Target, the tRNA(fMet)-specific endonuclease VapC from uncultured Sulfurovum sp.: MSGSNNVLLDSNILIYLSQKKLSIDEVFEDNCKYFISIISYMEILSYNFTSREEENFIHKLLSLFEIIDITKNIADQVIKLKKQRKIKLPDAIIVATTLHKNMTLYTNDQQLHSVENLKTKFFSVTH

Starting binder, a 120-residue nanobody: QVQLQESGGGLVQPGGSLRLSCTASESNFIIHFMGWYRQISGKERELVARIFDDGDDTDYSDSVKGRFTITRDNTKNTVYLQMNSLKRGDTAVYYCNAFYQRDGFINGIWGQGTQVTVSS

Computed backbone of the complex, before any changes:
Amino acid sequence: MSGSNNVLLDSNILIYLSQKKLSIDEVFEDNCKYFISIISYMEILSYNFTSREEENFIHKLLSLFEIIDITKNIADQVIKLKKQRKIKLPDAIIVATTLHKNMTLYTNDQQLHSVENLKTKFFSVTH
Amino acid sequence: QVQLQESGGGLVQPGGSLRLSCTASESNFIIHFMGWYRQISGKERELVARIFDDGDDTDYSDSVKGRFTITRDNTKNTVYLQMNSLKRGDTAVYYCNAFYQRDGFINGIWGQGTQVTVSS
């Protein structure tokens, strides 16, 4: 069993944290390292936040994460995934990155449950 | 292991003031967020105030905005909550919380809590 837990965060998880629909203590577990894909970085920073407080919070959160670029090996995995199943490109990048790096994906997209060998943790959004 | 040491709770009359403090037991790590949550009897724990590692960015619940002030002394790994104009509805157990990073790993910790009672 690995002595570390490497977590890839879906962009929606970060947005929900900034909106207080998820709490920090629900998402950040002890003894974990947190990562995002470059695609999530672009999605998050292009998001139109409705308040300055939300935007400031997300910038602070991003300083905690290592950003993972789309390498050729990850791109090849994306191509393979898209040939095997109906999946949108951003999701395929997230899934391929997670599988390639042997991580756990934090997401609220339960449809990803069916992806073979994908380790996931799902979150319920509160109102 | 990092521990949080809280102090400053107690009994106070409505309109009074209290100052809470919370100190992390070690200094060989980076604390990214520190803050205070409270648990009013019969309710879930809620955020009161949070302060980021640069000391300038703060977040307050609407119920305390304008009355409570959070400040941070990074040289002492200490956060302070100045609570002014206290109301009976502020009666709760107040918990210090911190998120820190050591060797690339993020960990969250909670204090044991301190009782604040606003009563005449």
């Amino acid at each position: 069993m690995s002595g570390s837990n490497n977590v890839l965060l879906d962009s929606n998880i970060l947005i929900y944290l900034s909106q207080k629909k998820l709490s920090i203590d629900e998402v950040f577990e002890d003894n974990c390292k947190y990562f995002i894909s470059i695609i999530s970085y672009m999605e998050i920073l292009s998001y139109n936040f409705t308040s300055r407080e939300e935007e400031n919070f997300i910038h602070k959160l991003l300083s905690l994460f290592e950003i993972i670029d789309i390498t050729k090996n990850i791109a090849d995995q994306v191509i393979k995934l898209k040939k095997q199943r109906k999946i949108k490109l951003p999701d395929a990048i997230i899934v391929a990155t997670t599988l390639h790096k042997n991580m756990t994906l934090y997401t609220n997209d339960q449809q990803l449950h069916s992806v073979e060998n994908l380790k996931t943790k799902f979150f319920s959004v509160t109102h | 292991q990092v521990q949080l040491q809280e102090s400053g709770g107690g009994l106070v009359q409505p309109g009074g003031s209290l100052r809470l403090s919370c100190t992390a037991s070690e200094s060989n790590f980076i604390i990214h967020f520190m803050g205070w949550y409270r648990q009013i009897s019969g309710k879930e724990r809620e955020l009161v105030a949070r302060i980021f590692d640069d000391g300038d960015d703060t977040d307050y619940s609407d119920s305390v905005k304008g009355r409570f002030t959070i400040t941070r002394d990074n040289t002492k790994n200490t956060v302070y909550l100045q609570m002014n104009s206290l109301k009976r509805g502020d009666t709760a157990v107040y918990y210090c919380n911190a998120f820190y990073q050591r060797d690339g790993f993020i960990n969250g910790i909670w204090g044991q809590g301190t009782q604040v009672t606003v009563s005449s």

The site on VapC combines hydrophobic residues (Ile24, Phe28, Phe57, Leu64), charged ones (Lys20, Asp25, Asp30, Lys60) and a strand running from Asn31 to Tyr34. Numbering is sequential along each chain, with no antibody scheme. All structures and binding effects here are inferred by computation, not observed. Each mutant is made from, and compared with, the current lead, initially the starting binder.

F99Y: keep or toss, binding-wise?

Prediction: Keep; binding improves, and this becomes the current lead. In CDR3, Tyr99 rests against target Ile24, Asp25 and Phe28, just as phenylalanine does. A ring with a hydroxyl may better suit this partly greasy, partly acidic spot, though no new hydrogen bond appears to explain the gain.

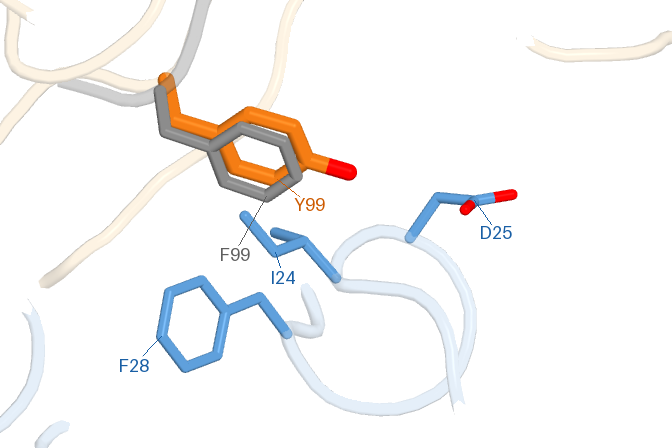
F99Y beside target Ile24, Asp25 and Phe28, with the old side chain gray, the new one orange and target residues blue. In every panel, a dashed line is a polar contact in that particular model; some don't hold up in repeat predictions, and the text doesn't count them.

Is binding lost with F33K?

Prediction: Yes, it declines sharply. Phe33 in CDR1 lies against target Ile24, Phe28 and Leu64, whereas the lysine mutant cannot be placed reliably. Burying a charge in this hydrophobic patch is probably too costly.

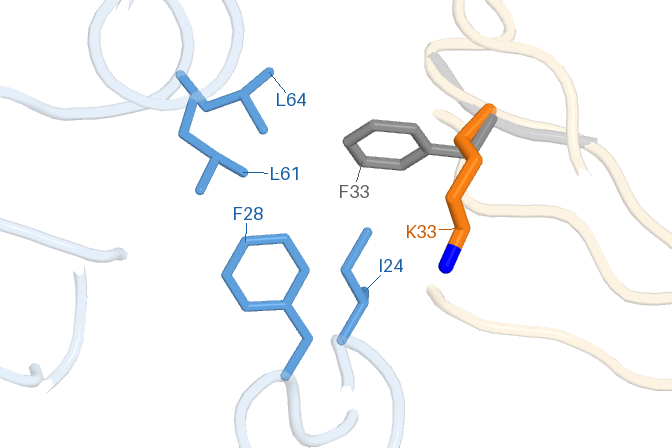
F33K overlaid on the earlier design's pose, with target Ile24, Phe28, Leu61 and Leu64.

Does D59G make this a better or a worse binder?

Prediction: Neither; it stays comparable, and the current lead stands. Asp59 in CDR2 forms a salt bridge with target Lys20, while glycine only grazes target Glu53. Binder Arg50 also shifts from target Ile24 to Phe57. The bridge appears dispensable.

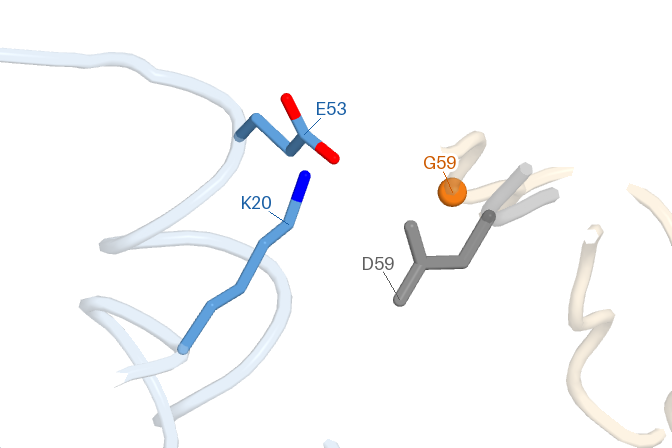
D59G with target Lys20 and Glu53.

N107L: keep or toss?

Prediction: Toss; binding worsens greatly. Asn107 in CDR3 hydrogen-bonds to the backbone of target Asn31. A leucine side chain cannot do so, and no dependable binding arrangement emerges. This polar edge may be a poor home for a hydrocarbon.

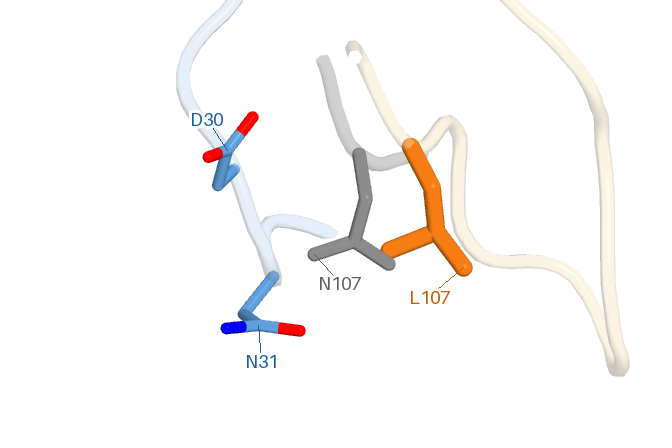
N107L with target Asp30 and Asn31.

Is binding lost with G104Y, F105D and N107S together?

Prediction: Yes, it falls steeply. In the current lead's CDR3, Gly104 skims the target strand, Phe105 covers its Asn31, Cys32 and Lys33, and Asn107 bonds to its backbone. The mutant's position on VapC is uncertain. Trading the ring for a charge is a plausible cause, but no swap is isolated.

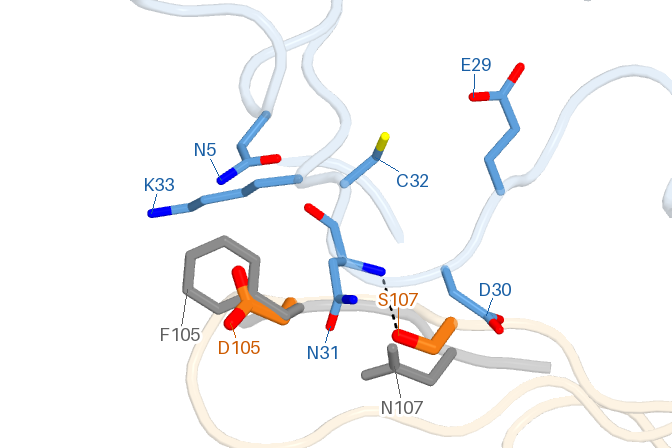
F105D and N107S with target Asp30, Asn31, Cys32 and Lys33.

Do F52M and D57N make a better or a worse binder?

Prediction: A far better binder, and both CDR2 swaps carry forward. Met52 retains the contacts with target Phe57 and Lys60 and adds Asn56. Asn57 gives up a salt bridge to target Lys60, but meets target Phe57 and hydrogen-bonds to the backbone of target Glu53.

Elsewhere, binder His32 gains a hydrogen bond to target Lys60, and binder Arg50 a salt bridge to target Asp25, while binder Asp54 and Asp59 lose their bridges. Overall fit seems to matter more than keeping every charge pair.

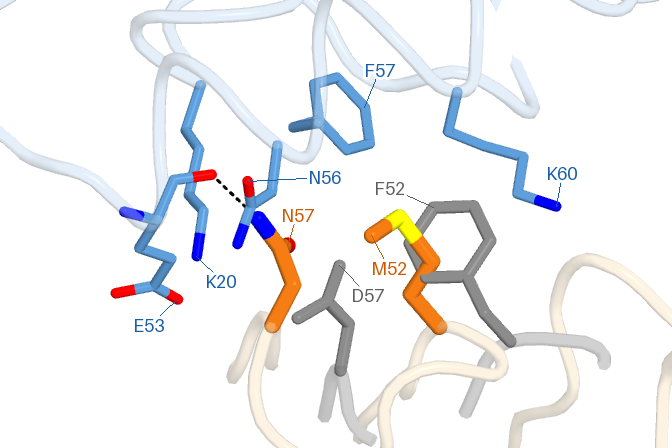
F52M and D57N with target Glu53, Asn56, Phe57 and Lys60.

M52F: keep or toss, binding-wise?

Prediction: Toss; binding worsens. Phenylalanine still meets target Phe57 and Lys60 but misses Asn56, and binder His32 loses its bond to Lys60. Since binder Asn57 remains, this reversal shows that methionine itself contributes, perhaps because its flexible chain adapts to the helix surface.

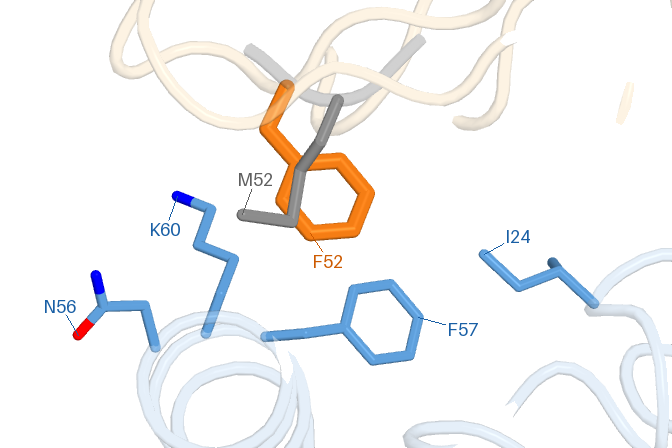
M52F with target Ile24, Asn56, Phe57 and Lys60.

Is binding lost with H32Y?

Prediction: Yes, it declines. Both rings at this CDR1 position touch target Lys60 and Leu64, but only histidine hydrogen-bonds to the lysine. The longer tyrosine probably puts its polar group out of position.

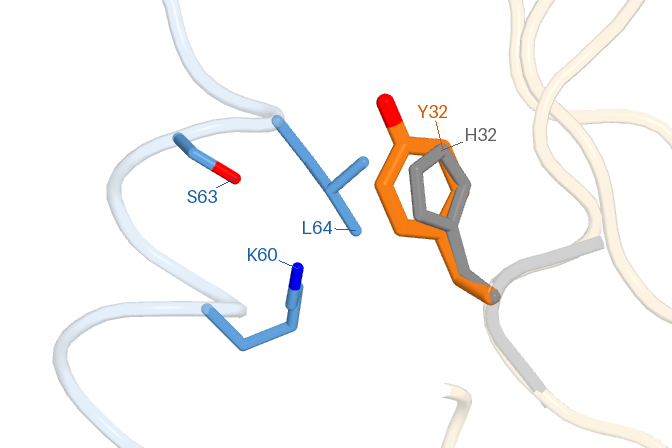
H32Y with target Lys60, Ser63 and Leu64.

Would D59P give a better or a worse binder?

Prediction: A worse binder. Proline touches target Lys20 as aspartate does, but binder Arg50 loses its salt bridge to target Asp25. Given that glycine is tolerated here in an earlier lead, proline's backbone constraint is a likelier cause than the missing charge.

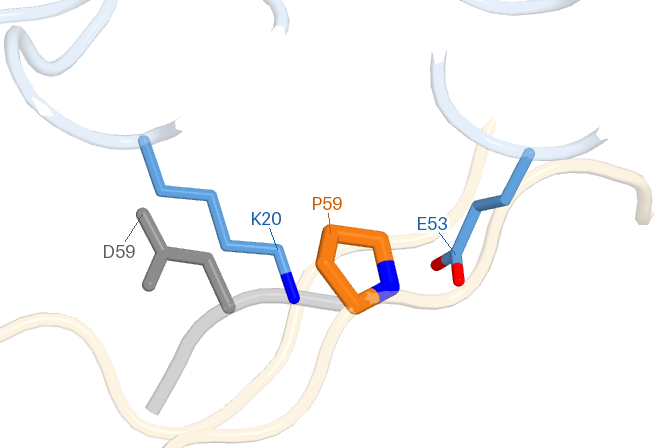
D59P with target Lys20 and Glu53.

M52W with Q101L: keep or toss?

Prediction: Toss; binding weakens. Trp52 newly reaches target Ile24, Leu61 and Leu64 but leaves Asn56, and binder His32, Phe33 and Tyr99 each lose an interaction, which suggests crowding. In CDR3, Leu101 stays against target Leu64 without glutamine's hydrogen bond to that residue's backbone. Either swap could be responsible.

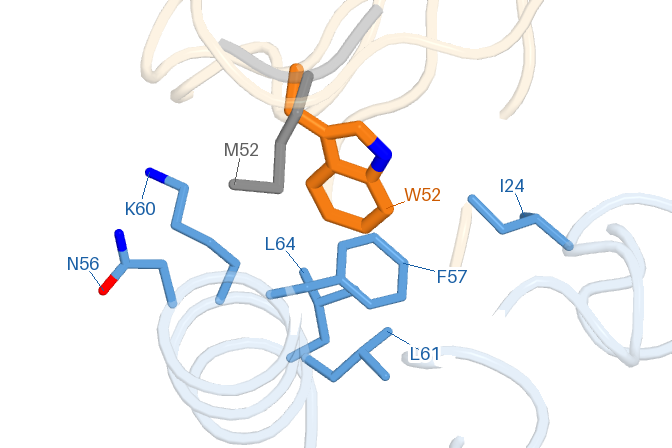
M52W with target Ile24, Asn56, Phe57, Lys60, Leu61 and Leu64.

Is binding lost with R50F and N107L?

Prediction: Yes, it drops. Arg50 in CDR2 hydrogen-bonds to target Ser23 and pairs with Asp25; phenylalanine offers only packing, against target Lys20, Ile24 and Phe57. Leu107 loses asparagine's slight contact with target Asp30, and binder Ile106 loses its backbone bond to target Cys32. Polar losses in both loops may contribute.

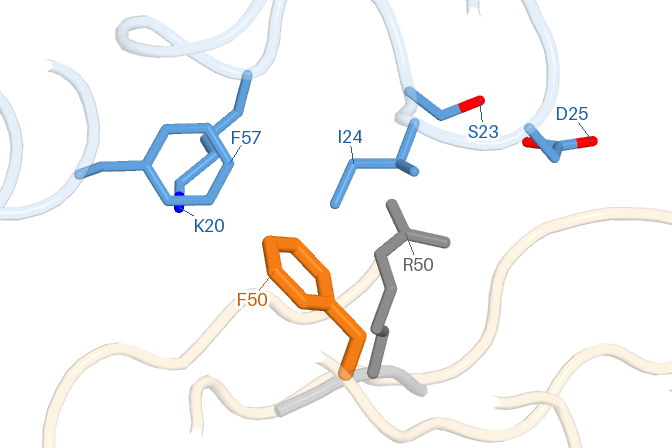
R50F with target Lys20, Ser23, Ile24, Asp25 and Phe57.

Do D53V, G55V and F105Y make a better or a worse binder?

Prediction: A better binder, now the current lead. In CDR2, Val53 gives up a salt bridge to target Lys60, while Val55 settles against target Asn56 and Lys60, where glycine has no lasting contact. Tyr105 covers the same strand residues as phenylalanine, and binder Tyr99 gains a hydrogen bond to target Asp25. The added packing may help, but the credit belongs to the group.

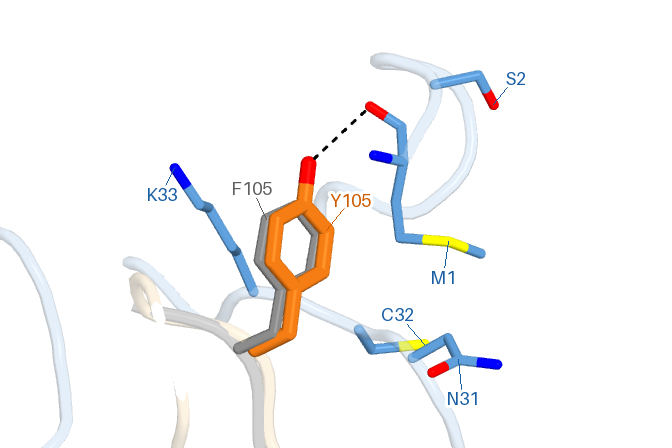
F105Y with target Asn31, Cys32 and Lys33.

V53Q: keep or toss, binding-wise?

Prediction: Toss; binding worsens. Val53 only brushes target Lys60, and glutamine finds no consistent partner. The effect looks indirect, perhaps through loop shape: binder Val55, Phe33 and Arg50 lose interactions with target Lys60, Phe28 and Ser23, respectively.

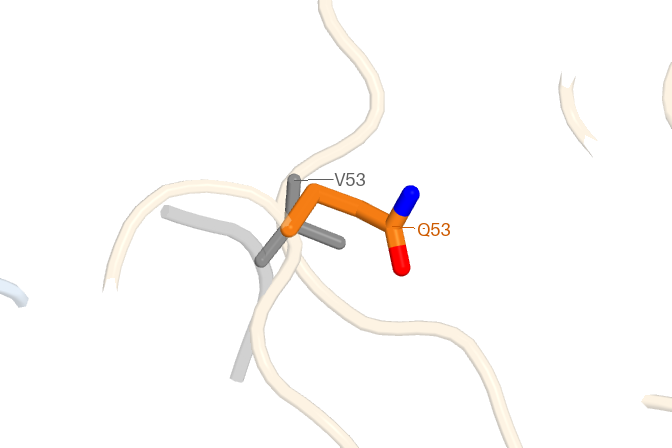
V53Q, with no target residue near enough to draw.

Is binding lost with R50I, V53N and Y99Q?

Prediction: Yes, by a wide margin. Ile50 still touches target Ile24 but lacks arginine's links to Ser23 and Asp25. Gln99 merely skims target Ile24 and Phe28, without tyrosine's bond to Asp25, and Asn53 remains as peripheral as valine. Removing two partners of that aspartate, along with a ring, probably explains much of the decline.

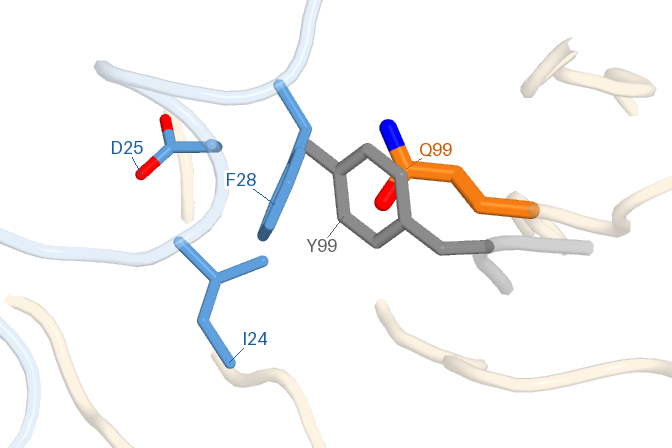
Y99Q with target Ile24, Asp25 and Phe28.

Would R50I with Y105S give a better or a worse binder?

Prediction: A much worse binder. Ile50 again forfeits the links to target Ser23 and Asp25, and little Ser105 hardly reaches the strand that tyrosine covers. A new salt bridge from binder Asp54 to target Lys60 does not compensate. Each swap's share is unknown.

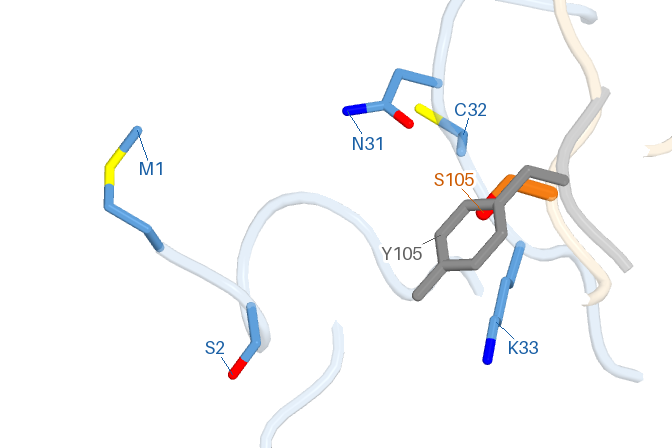
Y105S with target Asn31, Cys32 and Lys33.

G108R: keep or toss?

Prediction: Keep; binding improves, and the swap joins the current lead. Arg108 in CDR3 preserves glycine's backbone hydrogen bond to target Asp30 and adds a salt bridge to target Asp25. A long, positive side chain suits this acidic area, apparently outweighing the lost contacts of binder Phe33 with target Phe28 and binder Arg50 with target Ser23.

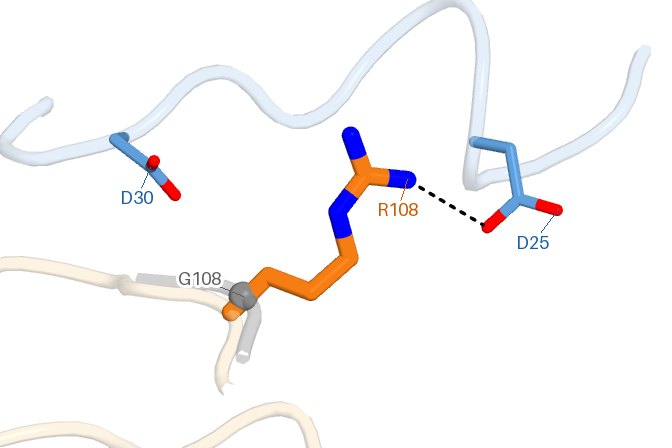
G108R with target Asp25 and Asp30.

Is binding lost with N57D, I106V and R108W?

Prediction: Yes, it declines. Asp57 gains a salt bridge to target Lys20, while Trp108 spreads over target Ile24, Asp25, Glu29 and Asp30 but sacrifices arginine's bridge. Val106 keeps its backbone bonds to the strand yet falls short of target Phe28 and Leu64, which isoleucine reaches. Binder His32 also leaves target Lys60. Together, these losses seem to outweigh the gains.

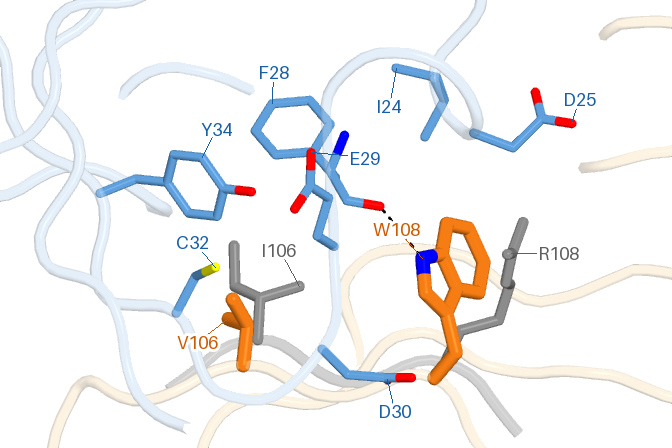
I106V and R108W with target Ile24, Asp25, Phe28, Asp30, Cys32 and Tyr34.

The best design overall carries F52M, D53V, G55V, D57N, F99Y, F105Y and G108R. Its interface is modelled with confidence, and it is predicted to bind far better than the start.

Final sequence: QVQLQESGGGLVQPGGSLRLSCTASESNFIIHFMGWYRQISGKERELVARIMVDVDNTDYSDSVKGRFTITRDNTKNTVYLQMNSLKRGDTAVYYCNAYYQRDGYINRIWGQGTQVTVSS

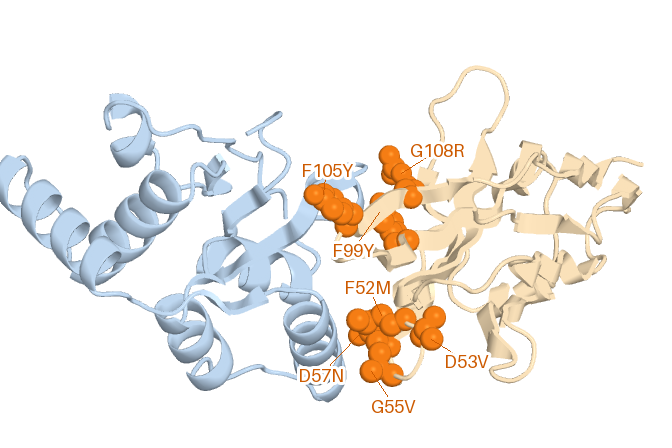
The final complex, with the target pale blue, the binder pale orange and side chains that differ from the start as orange spheres.

Against VapC's hydrophobic patch, the predictions favor binder rings at Phe33 and Tyr99, with Ile106 supplying both packing and backbone bonds to the target strand. Along that strand they favor an aromatic at binder position 105 and asparagine at 107. Around target Asp25 they favor positive charges and hydrogen-bond donors: binder Arg50, Arg108, Tyr99 and framework Tyr37. Facing the helix that bears target Phe57 and Lys60, they favor binder His32 and flexible Met52, accompanied by Val53, Val55 and Asn57. Support for binder positions 50, 55, 57, 105 and 106 comes only from combined swaps, and for 37 only from contacts.

In the binder, the predictions discourage lysine at 33, tyrosine at 32, bulky rings at 52, glutamine at 53, proline at 59 and leucine at 107. They also suggest that extra contacts are a poor trade when established ones are displaced.